Q: What surface does this antibody Fv cover on its target, an antitoxin VbhA domain-containing protein from Micrococcales?

Target: MTLDDLLQSYAAGAVDRAQLVDELVRWNYAPQARPADELDDLLVDPPGSFADVEHALRQGLIDDALFDEVADRIEAEATA

Starting Fv: VH: QVQLTESGPGLVAPSQSLSITCTVSGFSSYIAPEHWVRQPPGKGLEWLVVIWASGDADYNSALKSRLSISKDNSKSQVFLKMNSLQTDDTAMYYCARGSPMKYWGQGTTLTVSS VL: DIELTQSPATLSVTPGDSVSLSCRASQSVDNNLHWYQQKSHESPRLLIKYVSQSLSGIPSRFSGSGSGTDFTLSINSVETEDFGMYFCQQSYSDDQTFGGGTKLEIK

Predicted structure:
């Protein structure tokens, strides 16, 4: 199952909000492209990066509260 | 601990450009958006811009033509540039992280004066 | 852009009073409405997110309510440390905005 499949499953009602949040928090995201500083014009985030979750937010597939909860939990685990 | 620190020039002449840096520390990987917010002396808060993890940005529509934002994830830094400064751009400039803005820097004062 | 109108501009109270601060949006912001406190010479502090969600470290006397265009921050039994500025902020649109603020001051 891809990250896009998961997001579309939520949009279709096959996955509930709590399930989506837990899946997104534990998801093994593809690395963000680095070194962006030298080749900004060529920078493209790969499929399955966190940019896909941001895209889903901007498309209205998930709401801001859901996005905030996912981001908060990921950051809390990274600082623990 | 997440900490944000702004650094900037302090005093700038009219018509010049502002460049200020937000340095984020206390963590290894962050995905939350970063904002700039300003506050003129004795006045309210004005939201300026947000940059997302992807590098996409949204701007205050009234100021968009004068603002640009960028970041360097390897240094955990976010950069604000504002062109064509006028005296009414005098304010405290804050960086903030999250949506909504949970973490705030201490702010850096910009004075625009001849 | 979405204008947020806060009222009253100034609220003078005695410690122990319970108060309500109003924020009205020029159009619906769904639940993307947040409240910040700013004391003199300090950075803003997030108090309530998404209308009514509390945060760790924020006293339980702060609560939020409302939906759509009309929002309220309530403070039960104001304490002396609560005096300062209160701002609402919407993150519904790409052009985010703050309200003009309400000053909470001692009577």
């Amino acid at each position: 199952m891809t990250l896009d499949d998961l997001l579309q499953s939520y949009a279709a009602g096959a996955v509930d909000r709590a399930q989506l949040v837990d899946e997104l928090v534990r998801w093994n995201y593809a690395p963000q492209a680095r070194p962006a500083d030298e080749l900004d014009d060529l920078l493209v985030d790969p499929p399955g990066s966190f940019a896909d979750v941001e895209h889903a937010l901007r498309q209205g597939l998930i709401d801001d509260a859901l996005f905030d909860e996912v981001a908060d939990r990921i950051e809390a685990e990274a600082t623990a | 601990q997440v900490q944000l620190t702004e650094s900037g020039p302090g005093l700038v002449a009219p018509s010049q450009s502002l460049s200020i840096t937000c340095t984020v520390s206390g963590f290894s990987s962050y995905i939350a958006p970063e904002h700039w917010v300003r506050q003129p002396p004795g006045k309210g808060l004005e939201w300026l811009v947000v940059i997302w993890a992807s590098g996409d940005a949204d701007y205050n529509s009234a100021l968009k033509s004068r603002l640009s934002i960028s970041k360097d994830n390897s240094k955990s830094q976010v950069f604000l540039k504002m062109n064509s400064l006028q005296t009414d751009d005098t304010a405290m400039y804050y960086c903030a992280r999250g949506s909504p803005m949970k973490y705030w820097g201490q702010g850096t004062t910009l004075t625009v004066s001849s | 852009d979405i204008e947020l109108t806060q009222s009253p501009a100034t609220l003078s109270v005695t410690p122990g009073d319970s108060v309500s601060l109003s924020c009205r949006a020029s159009q619906s912001v769904d639940n993307n409405l947040h409240w910040y406190q700013q004391k003199s010479h300090e950075s803003p502090r997030l108090l309530i997110k998404y209308v009514s969600q509390s945060l760790s470290g924020i006293p339980s006397r702060f609560s939020g309510s409302g939906s759509g265009t009309d929002f309220t921050l309530s403070i039960n039994s104001v304490e002396t440390e609560d005096f300062g500025m209160y701002f609402c902020q919407q993150s519904y649109s790409d052009d985010q905005t703050f309200g003009g603020g309400t000053k909470l001051e001692i009577k």

A: It covers a mostly helical face where acidic side chains surround a hydrophobic patch. All structures and binding effects here are computed predictions, not measurements. HC and LC mark the antibody's heavy and light chains, each numbered sequentially, and residues without a chain label belong to the target.

Q: What happens with HC Y30I, HC I31D and LC K49T together?

A: HC Y30 has no stable contact, HC I31 rests against F50, A71 and I74, and LC K49 forms salt bridges with D68 and D72. The combination is predicted to diminish binding greatly, and the Fv cannot be placed reliably. Putting a carboxylate on a hydrophobic patch and removing a positive charge could both hurt, but their effects are not separated.

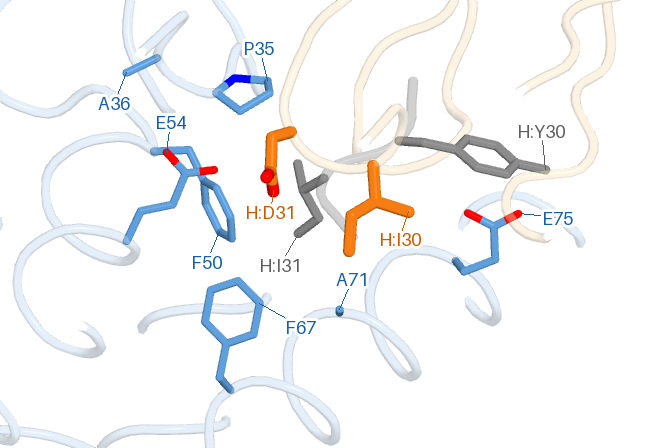
HC I31D and HC Y30I are shown near F50, A71 and E75, with old side chains gray, new ones orange and target residues blue. Dashes in these pictures mark polar contacts in a single prediction; the text goes by what most predictions agree on, which may be fewer bonds.

Q: What about HC W52E?

A: The tryptophan lies against E54, L57 and F67. By the model, this variant is far less likely to bind. No dependable pose emerges, probably because glutamate gives up aromatic packing and brings a negative charge toward E54.

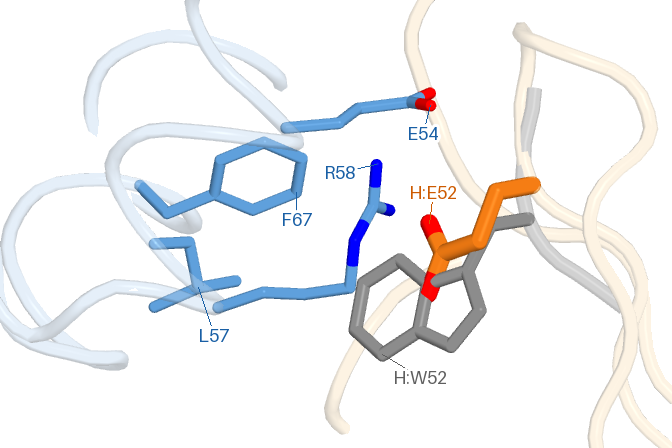
HC W52E is shown with target E54, L57, R58 and F67.

Q: And LC Y50W?

A: The tyrosine contacts D64, A65 and D68 and hydrogen-bonds to the D64 backbone. The predicted effect is neutral, so the starting design remains the parent, the best so far on which changes are made. Tryptophan covers the same residues and hydrogen-bonds to D68, while LC N32 loses its packing against D64. Either ring seems to suit this spot.

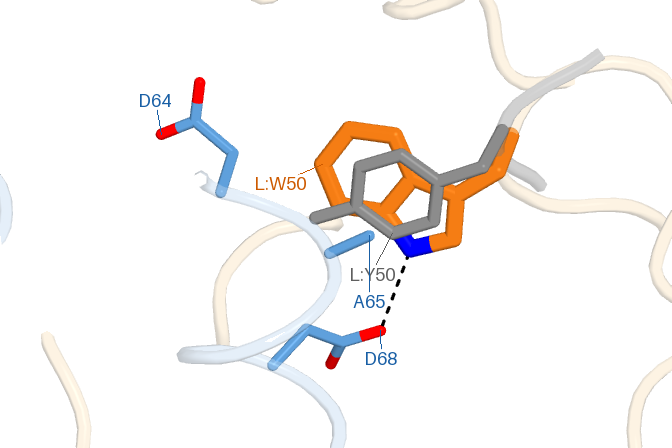
LC Y50W is shown with target D64, A65 and D68.

Q: How does HC S54N fare?

A: The serine touches A51 and hydrogen-bonds to E54 through both backbone and side chain. The change is predicted to destabilize the complex severely. The resulting geometry is uncertain, but the longer amide may not fit where the small hydroxyl meets E54.

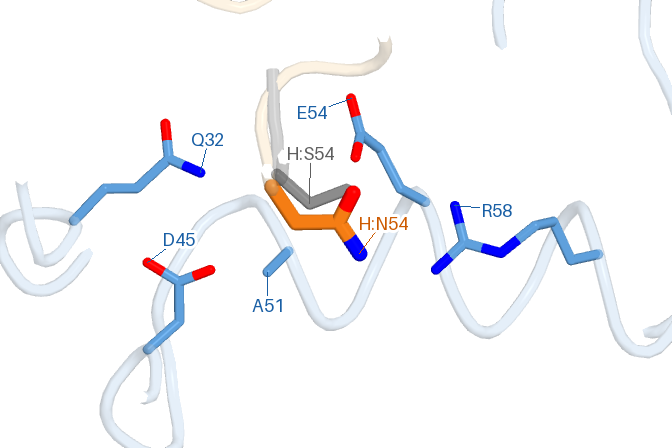
HC S54N is shown with target Q32, A51 and E54.

Q: What does HC I31W do?

A: The isoleucine sits on F50, A71 and I74. Here the predicted effect is negative. The model finds no convincing placement, which suggests that tryptophan, though hydrophobic, is too bulky for this patch.

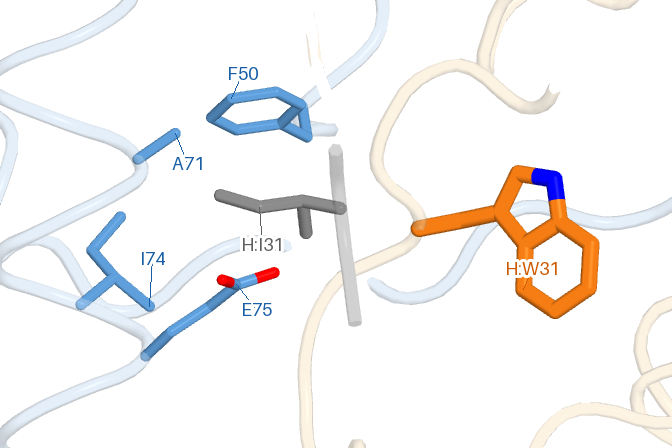
HC I31W is shown with target F50, A71, I74 and E75.

Q: What about HC P100A?

A: This CDR-H3 proline only grazes D68. Replacing it is predicted to boost binding, and the variant becomes the parent. Alanine makes equally little contact, but neighboring HC S99 now packs against D68. Removing proline's backbone constraint may let the loop settle closer.

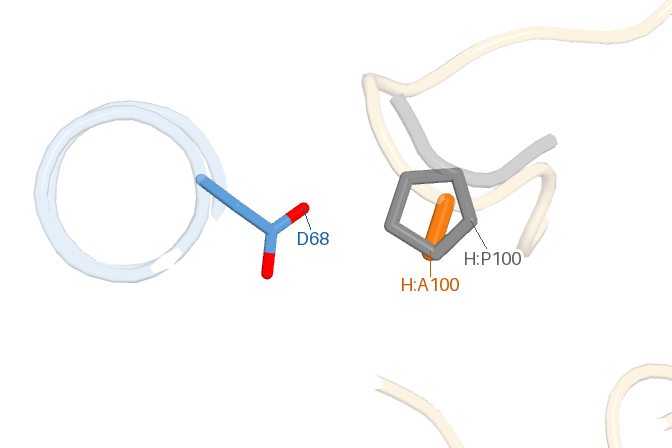
HC P100A is shown with target D68.

Q: And HC A32Y on that parent?

A: The alanine's backbone hydrogen-bonds to E75. The variant is about as likely to bind, by the model, and is not kept. Tyrosine lies against A71, D72 and E75 and hydrogen-bonds to both acids, so the contacts do not explain the lack of gain.

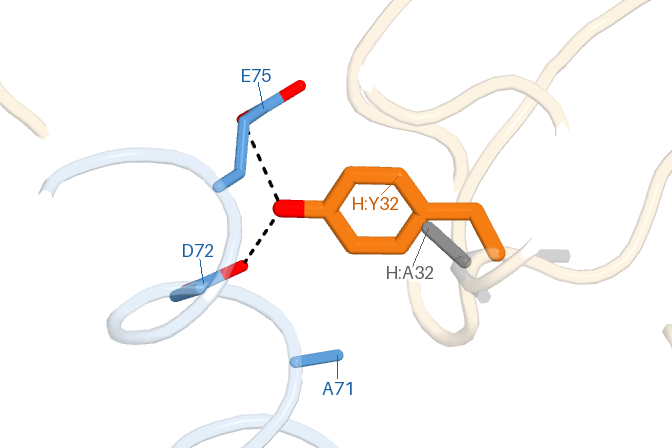
HC A32Y is shown with target A71, D72 and E75.

Q: What comes of HC F27N?

A: The phenylalanine leans on E75 and T79. Predicted binding is essentially unchanged, and the parent stays. Asparagine touches A78 and T79 and hydrogen-bonds to the A78 backbone, apparently an even trade at the edge of the site.

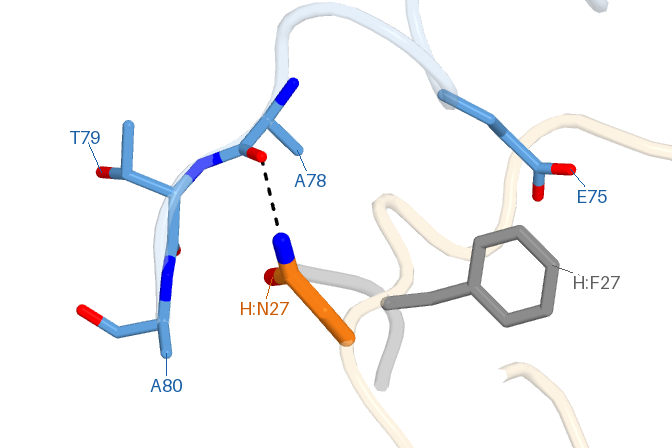
HC F27N is shown with target E75, A78 and T79.

Q: How about HC W52R, HC D56S and LC N32Y together?

A: In the parent, HC W52 contacts E54, L57 and F67, HC D56 sits near the like-charged E54, and LC N32 touches and hydrogen-bonds to D64. The predicted effect is strongly negative. The Fv shifts: HC R52 forms salt bridges with D64 and D68, HC S56 has no lasting contact, and LC Y32 reaches R17, A65 and E69. HC A53 and HC S54 lose their hydrogen bonds to E54, which may outweigh the new contacts, though no single change can be blamed.

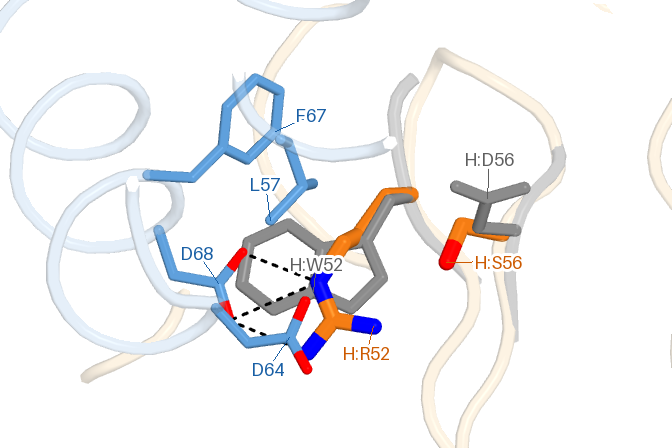
HC W52R and HC D56S are shown with target L57, D64, F67 and D68, with the parent laid onto the new pose.

Q: What does HC I31V do?

A: In this parent the isoleucine touches F50, A71, I74 and E75. Valine is predicted to stabilize the complex and is carried forward. It keeps the hydrophobic contacts without touching E75, and the HC A100 backbone gains a hydrogen bond to D68. A compact nonpolar side chain may seat the Fv better, consistent with the tryptophan and aspartate variants.

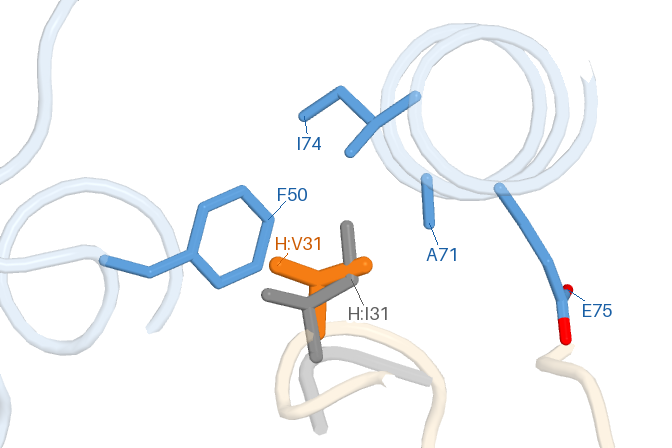
HC I31V is shown with target F50, A71, I74 and E75.

Q: And LC Y50S?

A: The tyrosine covers D64, A65 and D68, hydrogen-bonding to the backbone and side chain of D64. This change is predicted to diminish binding sharply. Serine scarcely reaches D64 and A65. HC S99 moves from D68 to D64, and salt bridges from LC K49 to D68 and HC K102 to D72 disappear. Since tryptophan is tolerated, a broad ring probably supports this side of the interface.

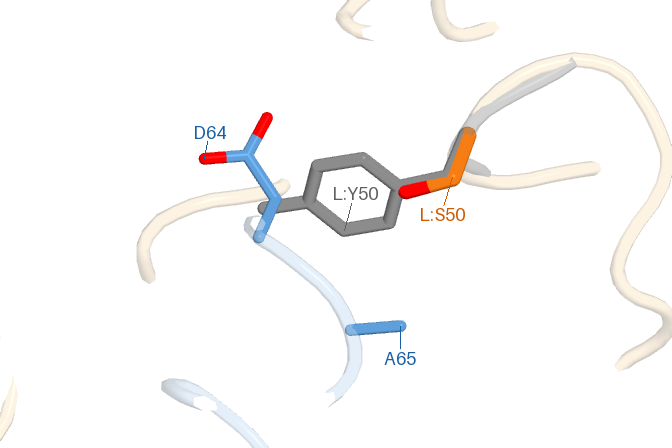
LC Y50S is shown with target D64 and A65, with the parent laid onto the new pose.

Q: What happens with HC F27K, HC Y30H and HC W52R?

A: HC F27 rests on E75, HC Y30 has no consistent partner, and HC W52 contacts E54, L57 and F67. By the model, the variant is less likely to bind. HC K27 touches A78, while HC H30 and HC R52 only brush E75 and E54, respectively. HC S28 and HC S29 gain hydrogen bonds to E75, but HC A100 loses its bond to D68. Lost aromatic packing at HC 52 is a plausible cause, though not an isolated one.

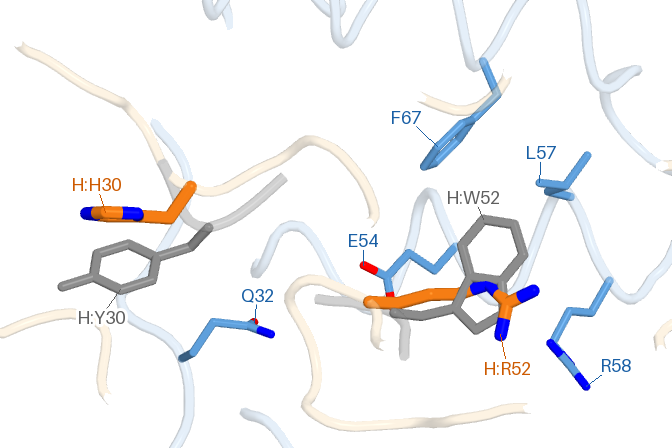
HC W52R and HC Y30H are shown with target Q32, E54, L57 and F67.

Q: What about HC Y103F?

A: The tyrosine makes no sustained contact with the target. The predicted effect is negligible, and the change is dropped. Phenylalanine also stays clear, although LC K49 gains a salt bridge to D72 relative to the parent. The hydroxyl seems to matter little.

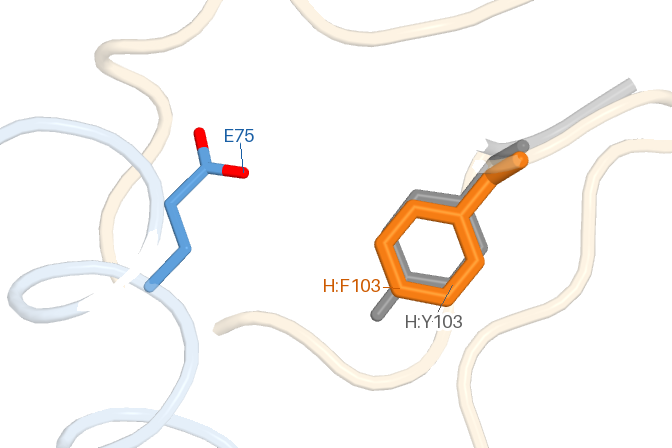
HC Y103F is shown with target E75.

Q: How do HC S29D, HC V31D and LC Y50K fare together?

A: HC S29 skims E75, HC V31 sits on F50, A71 and I74, and LC Y50 covers D64, A65 and D68. The set is predicted to destabilize the complex greatly, leaving no trustworthy pose. Added acids facing an acidic target, lost hydrophobic packing and the missing ring could each contribute.

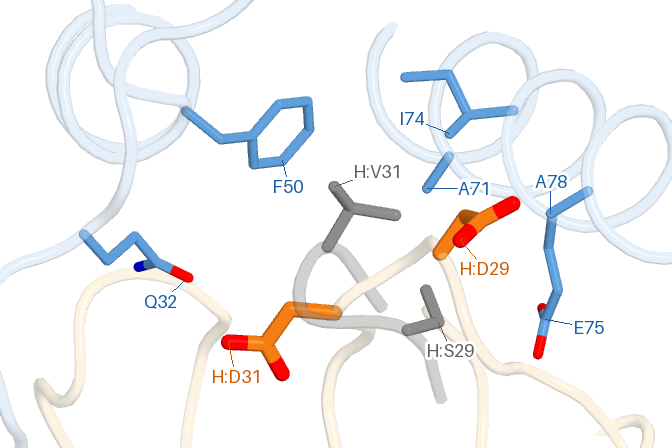
HC V31D and HC S29D are shown with target F50, A71, I74 and E75, with the variant laid onto the parent's pose.

Q: And HC D58N?

A: The aspartate forms a salt bridge with R58. Predicted binding holds about level, and the parent stays. Asparagine makes no persistent contact, so the bridge probably adds little, as is common for charge pairs exposed to water.

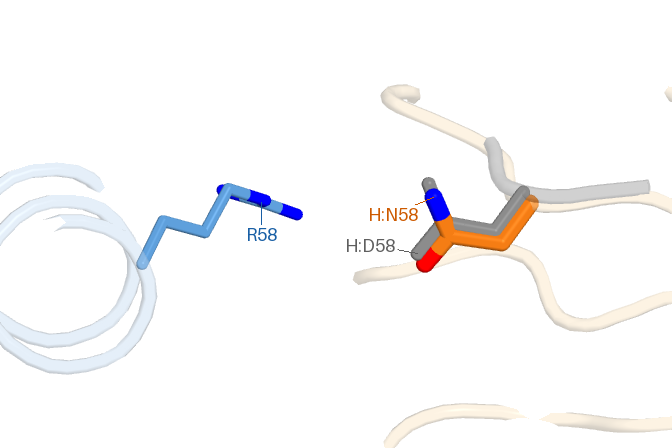
HC D58N is shown with target R58.

Q: What about HC S28H, HC A32Y and HC W52F?

A: HC S28 has no regular contact, HC A32 lightly touches A71 and E75, and HC W52 lies against E54, L57 and F67. Together the changes are predicted to boost binding, giving a new parent. HC H28 contacts A78 and T79, hydrogen-bonding to T79 and, through its backbone, to E75. HC Y32 covers A71, D72 and E75 and hydrogen-bonds to D72, while HC F52 keeps only the E54 contact. Nearby, HC S29 bonds to E75 and HC Y30 reaches F50, although the HC R97 salt bridge to E75 and the HC A100 bond to D68 are lost. Broader CDR-H1 contact may explain the gain, but no single change earns the credit, and HC A32Y alone is neutral on an earlier parent.

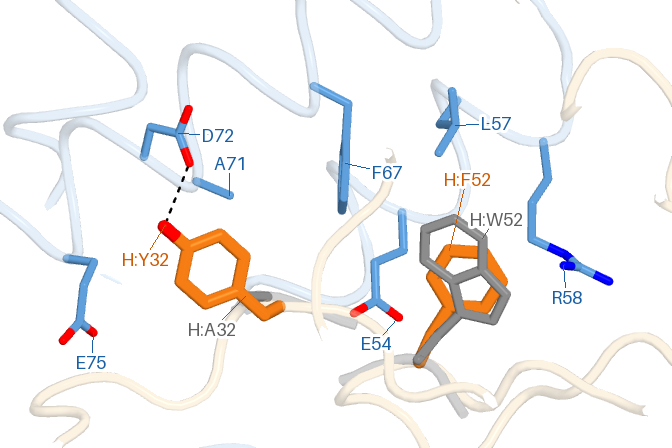
HC W52F and HC A32Y are shown with target E54, L57, F67, A71, D72 and E75.

Q: Which design is best overall?

A: The one carrying HC S28H, HC I31V, HC A32Y, HC W52F and HC P100A. By the model, it is far more likely to bind than the start, and its interface is confidently predicted.

Final Fv: VH: QVQLTESGPGLVAPSQSLSITCTVSGFHSYVYPEHWVRQPPGKGLEWLVVIFASGDADYNSALKSRLSISKDNSKSQVFLKMNSLQTDDTAMYYCARGSAMKYWGQGTTLTVSS VL: DIELTQSPATLSVTPGDSVSLSCRASQSVDNNLHWYQQKSHESPRLLIKYVSQSLSGIPSRFSGSGSGTDFTLSINSVETEDFGMYFCQQSYSDDQTFGGGTKLEIK

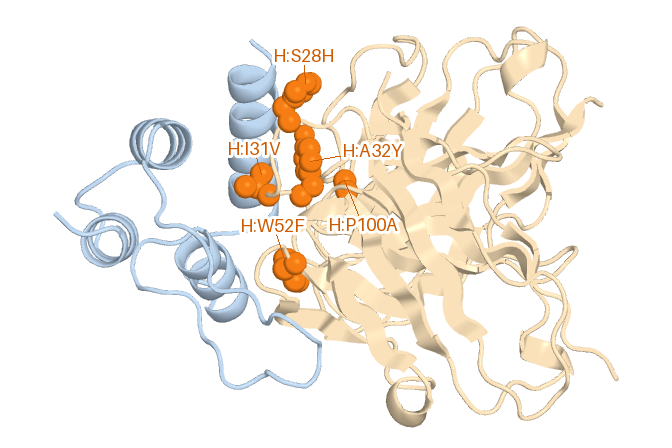
The final complex is shown with the target pale blue, the binder pale orange and side chains that differ from the start as orange spheres.

Q: What does this target want from a binder?

A: The predictions favor a compact hydrophobic residue at HC 31 against F50, A71 and I74, an aromatic ring at HC 52, serine at HC 54 bonding to E54, and a large aromatic at LC 50 over D64, A65 and D68. They prefer alanine to proline at HC 100 and, as a group, CDR-H1 residues that hydrogen-bond to D72, E75 and T79. LC K49 complements D68 and D72, though its contribution is not isolated.

They disfavor tryptophan at HC 31, asparagine at HC 54, losing the ring at LC 50, and variants with a charge at HC 31 or HC 52. Even on this acidic face, added positive charge does not appear to make up for lost packing and hydrogen bonds.